# Mutating a nanobody against a UspA domain-containing protein

The target is a UspA domain-containing protein, and the binder is a nanobody (VHH).

Target sequence: MSDNYLIVVGVDGSGGGRRALEWAVREAANRGGTVQAVASWRWDGIESDFVTVGTAAQERNRTVQMLDREIGELTRAVAAPVPVASEVVEGRAAEVLAAAARDADLLVLGSHGHSRFRHTVLGSVSEECVRKATCPVVVIPVPVPARSAAAEPALRG

Starting design: EVQLVESGGGLVQPGGSLTLSCAASGFTISNYLMAWYRQAPGKKRELVAGIYNNGYTFYMDSVKGRFTISRDNAKNSVYLQMNSLRAEDTAVYYCAAFPSVSSGPGGRRDYWGQGTLVTVSS

Every structure here is predicted, and every statement about binding is drawn from those predictions without any measurement. Residues are numbered sequentially along each chain, not by an antibody scheme.

The nanobody starts out against target residues P81 to S86, where a loop leads into a strand. Binder L33 (CDR1), L47 (framework), F58 (CDR2) and F98 (CDR3) gather around target P83. In CDR2, Y52 lies against target I71 and V84 and hydrogen-bonds to the V84 backbone, while Y56 meets target T75. In CDR3, P99, S100 and V101 form backbone hydrogen bonds with target S86, and R108 reaches target T34 and Q36.

Each mutant is compared with the parent sequence, meaning the best design so far. All mutations are in the binder.

## 1. Y52I

Y52I scores far below the parent sequence. Tyrosine rests against target I71 and V84 and hydrogen-bonds to the V84 backbone, whereas isoleucine is shorter and has no polar group. The mutant cannot be placed reliably on the target, so blaming the lost reach and bond is an inference.

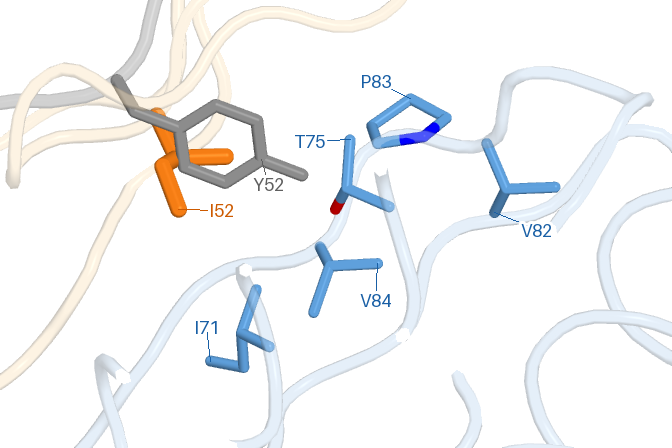
Y52I near target I71, P83 and V84, with the old side chain gray, the new one orange and target residues blue. These views use one predicted model apiece and draw its polar contacts as dashes; the text goes by what most predictions agree on, which may be fewer bonds.

## 2. Y52D

Y52D is computed to be strongly unfavorable. Again no dependable binding arrangement emerges. Aspartate would put a short, charged side chain beside nonpolar target I71 and V84, probably a poor substitute for the tyrosine ring and hydroxyl.

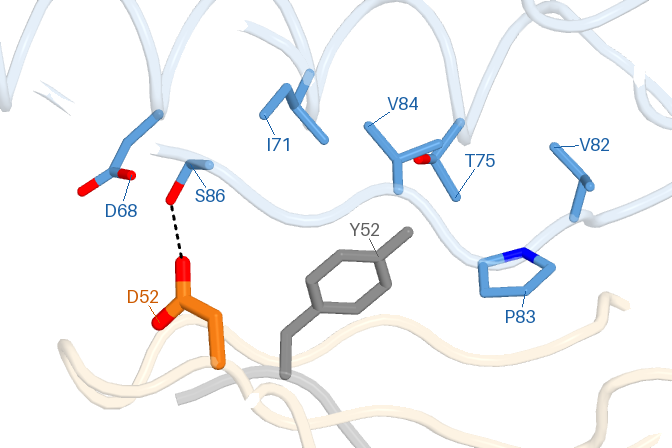
Y52D with target D68, I71, V84 and their neighbors.

## 3. G104H

G104H leaves computed binding about level. This CDR3 glycine only grazes target E87, and histidine finds no lasting partner. Binder V101 gains contact with target S86 and V88 while binder S100 loses a backbone hydrogen bond to S86, changes that may offset each other. The mutation is not kept.

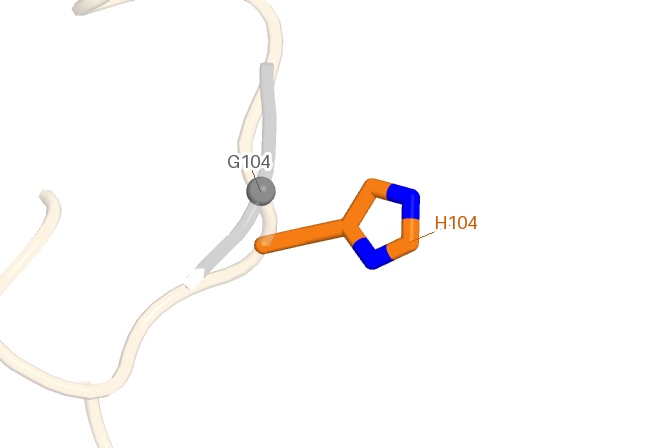
G104H, with the old binder overlaid on the new pose and no target residue near enough to draw.

## 4. D110G

D110G comes out ahead in the prediction and becomes the parent sequence. Neither residue at this CDR3 position holds a contact with the target, but nearby binder R108 gains salt bridges with target E87 and D103 and settles against A100. Binder Y52 loses its nonpolar contact with target V84, and binder S100 loses a backbone bond to target S86.

The benefit appears indirect. Removing a negative charge, or making the backbone more flexible, may help the loop present its arginine to an acidic patch.

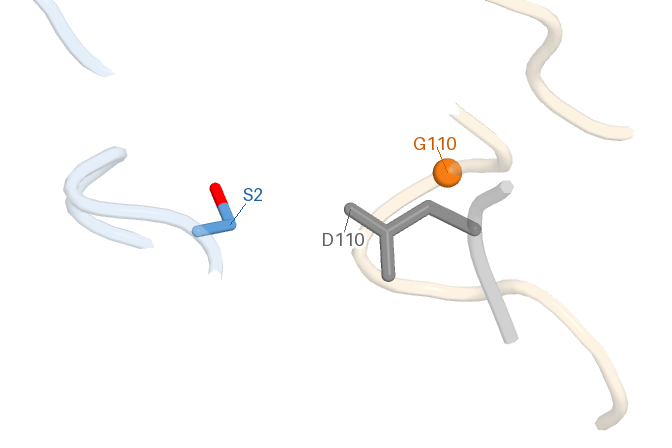
D110G with target S2.

## 5. R109L

With R109L, the modelled interaction gets much weaker. In the parent sequence, this CDR3 arginine forms a salt bridge with target D105, hydrogen-bonds to the backbones of N4 and D103, and leans on L6. Leucine cannot supply those polar bonds and makes no persistent contact. The bond from binder Y52 to target V84 and the salt bridge from binder R108 to target D103 also disappear.

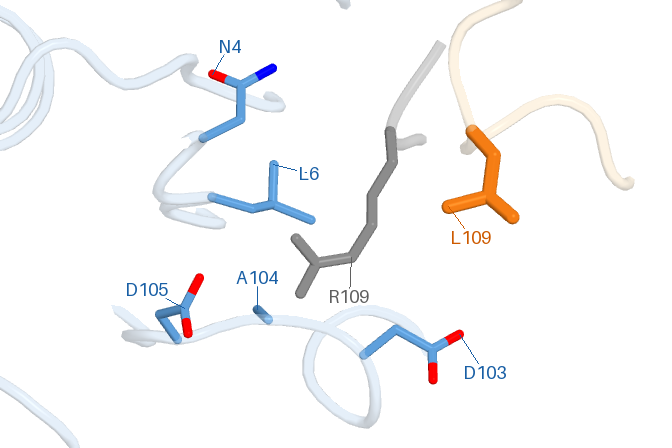
R109L with target N4, L6, D103 and D105.

## 6. R108H

Computed binding goes down with R108H. Arginine pairs with target E87 and D103 and lies along Q36 and A100, while histidine only brushes L6 and Q36. Shorter and mostly neutral, it probably cannot serve the two acidic side chains. A new contact between binder V101 and target L67 does not compensate.

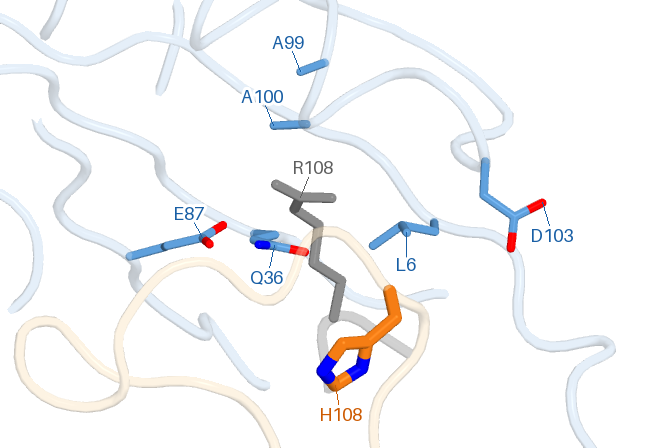
R108H with target Q36, E87, A100 and D103.

## 7. S100T

S100T scores above the parent sequence and is carried forward with D110G. Serine and threonine both make only marginal contact with target S86, although binder framework residue Y37 now joins the group around target P83. Threonine's branched side chain may steady the CDR3 backbone beside the target strand, but the local contacts do not explain the gain.

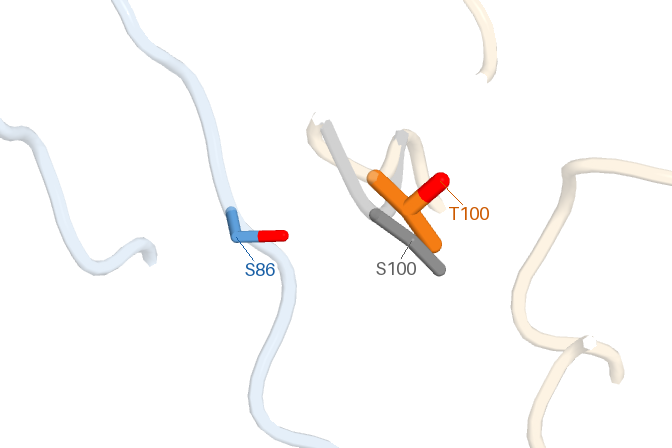
S100T beside target S86.

## 8. G104D

G104D is computed to be roughly neutral, so glycine stays. Neither residue engages the target consistently. Together with the histidine mutant, this suggests a tolerant position outside the working interface.

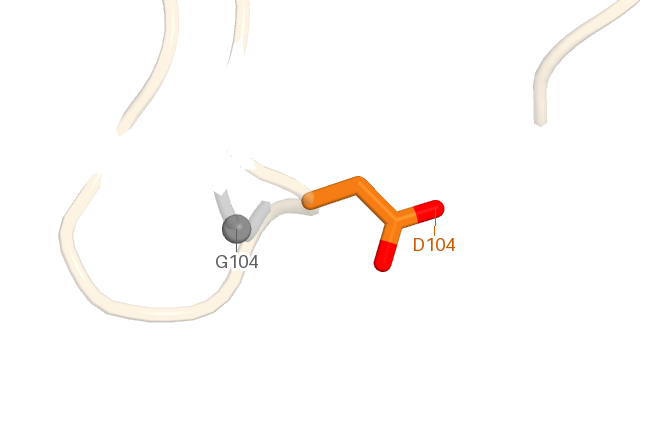
G104D, with no target residue close enough to show.

## 9. Y52N

Y52N falls far behind in the prediction. Tyrosine's hydrogen bond to the target V84 backbone goes, and asparagine makes no stable contact in its place. Binder L33 also loses V84, while binder L47 and F58 pick up target V82 and T75, respectively. Asparagine can form hydrogen bonds, so the likely shortcoming, shared with isoleucine and aspartate, is the lack of a long ring that carries a donor to the target.

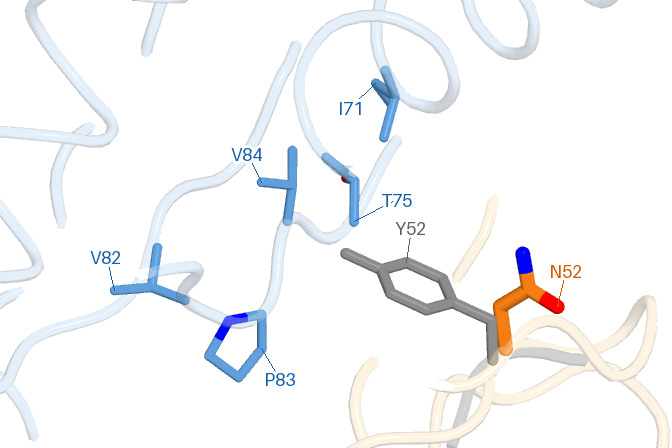
Y52N with target I71, T75 and V82 to V84.

## 10. F98Q

F98Q sends computed binding sharply down. Phenylalanine sits against target T34 and P83, and aromatic faces generally pair well with proline rings. Flexible, polar glutamine presumably cannot provide that surface, though the mutant's placement is too uncertain to read its contacts.

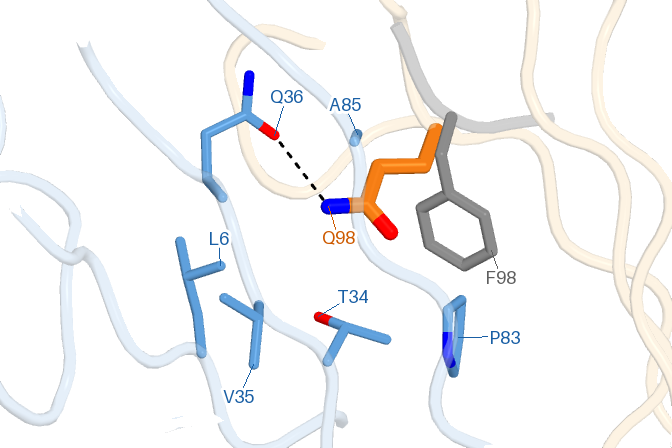
F98Q with target T34, Q36, P83 and A85.

## 11. L33Y

L33Y is highly unfavorable in the prediction. Leucine touches both target P83 and V84, while tyrosine keeps only P83 and the nanobody shifts. Binder Y37 and L47 come off P83, and binder Y52 loses its bond to V84. Binder R108 gains contact with target L6 and a hydrogen bond to the A100 backbone, without making up the difference. The larger ring probably crowds a closely fitted cluster.

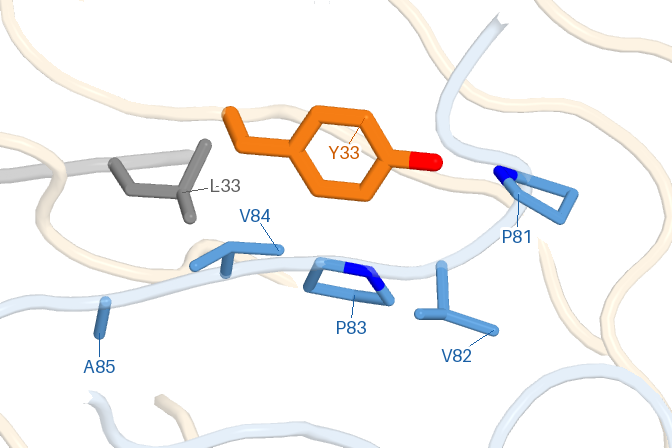
L33Y along target P81 to A85.

## 12. R109F

R109F scores below the parent sequence. Arginine's contacts with target N4, L6, D103 and D105 give way to a glancing touch on Q36, and binder framework residue W112 loses target M1. An aromatic ring offers bulk but apparently cannot stand in for the charge and hydrogen bond donors.

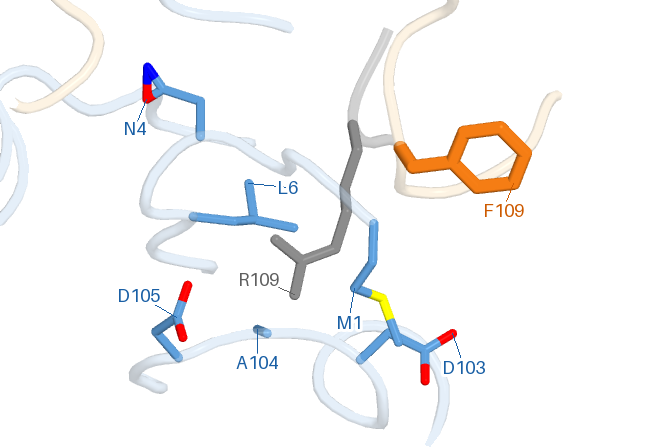
R109F with target M1, N4, L6, D103 and D105.

## 13. R109I

The modelled interaction weakens with R109I. Isoleucine holds none of arginine's contacts, binder R108 loses its salt bridges to target E87 and D103, and binder W112 parts from target M1. As with leucine, the disruption spreads, suggesting that R109 helps hold this stretch of CDR3 in place.

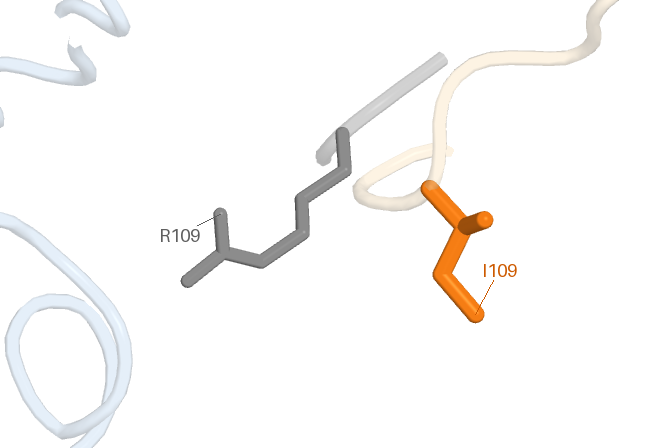
R109I, with the old binder superimposed on the new pose and no target residue within drawing range.

## 14. P99D

P99D comes out far behind the parent sequence in the prediction. Proline rests on target A85 and shares a backbone hydrogen bond with S86, whereas aspartate only skims Q36, A85 and S86. Binder V101 also loses its packing against target V64 and S86 and a hydrogen bond to S86. Proline's rigid, nonpolar ring probably aligns this segment with the target strand.

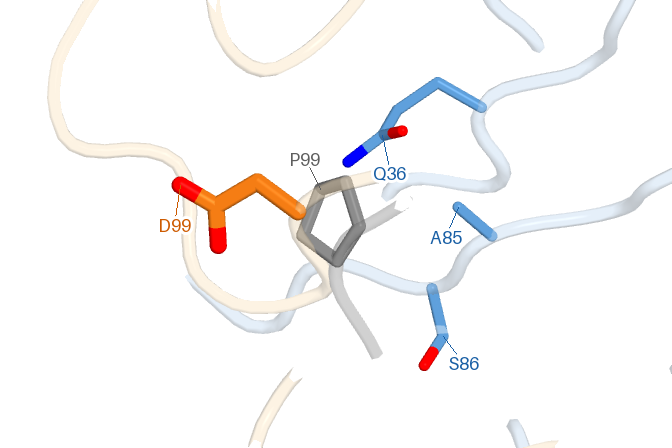
P99D with target Q36, A85 and S86.

## 15. V101G

V101G scores about the same as the parent sequence and is not adopted. Valine touches target V64, L67, S86 and E87 and bonds to S86 through its backbone. Glycine gives up the packing but makes backbone hydrogen bonds to target R60 and S86, while binder W112 loses target M1. Backbone bonding may therefore matter more here than the side chain, despite valine's broad contact.

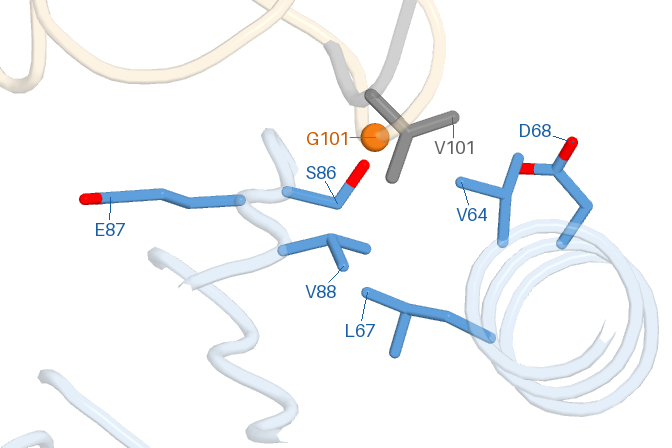
V101G with target V64, L67, S86 and E87.

## 16. R109Y

Computed binding drops steeply with R109Y. Tyrosine lies against target D103 but reproduces neither arginine's hydrogen bonds to the target backbone nor its salt bridge with D105. Binder R108 also loses target Q36 and its salt bridge with D103. Every replacement tried at binder position 109 is uncharged and unfavorable in the prediction, consistent with a need for arginine's positive, hydrogen-bonding tip.

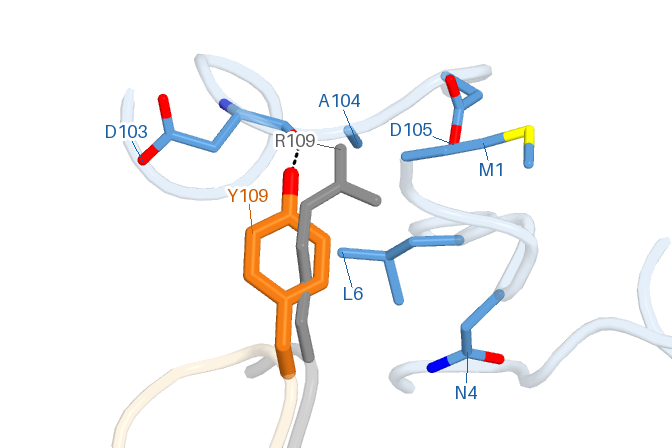
R109Y with target N4, L6, D103 and D105.

## The final design and what the target favors

The best design carries S100T+D110G: EVQLVESGGGLVQPGGSLTLSCAASGFTISNYLMAWYRQAPGKKRELVAGIYNNGYTFYMDSVKGRFTISRDNAKNSVYLQMNSLRAEDTAVYYCAAFPTVSSGPGGRRGYWGQGTLVTVSS

It scores far above the starting design, and its interface is predicted with moderate confidence.

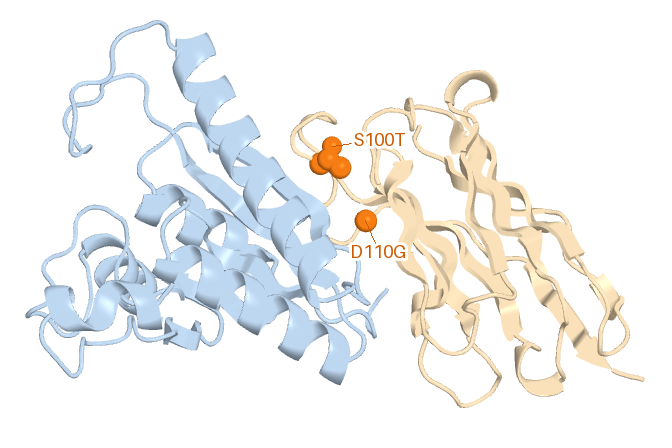
The final complex, with the target pale blue, the binder pale orange and the S100T+D110G sites marked by orange spheres.

The predictions favor a closely fitted hydrophobic cluster around target P81 to V84, built from binder L33, Y37, L47, F58 and F98, with Y52 reaching the V84 backbone. Along the target strand, they favor binder P99 and backbone hydrogen bonds to target S86. At the acidic patch of target E87, D103 and D105, they favor long, positive arginines at binder positions 108 and 109.

Threonine at binder position 100 and glycine at 110 appear to support the interface indirectly, while positions 101 and 104 tolerate the mutations tried. The predictions argue against shortening binder Y52, enlarging L33 to tyrosine, putting the tested polar side chains in place of F98 or P99, and giving up either arginine.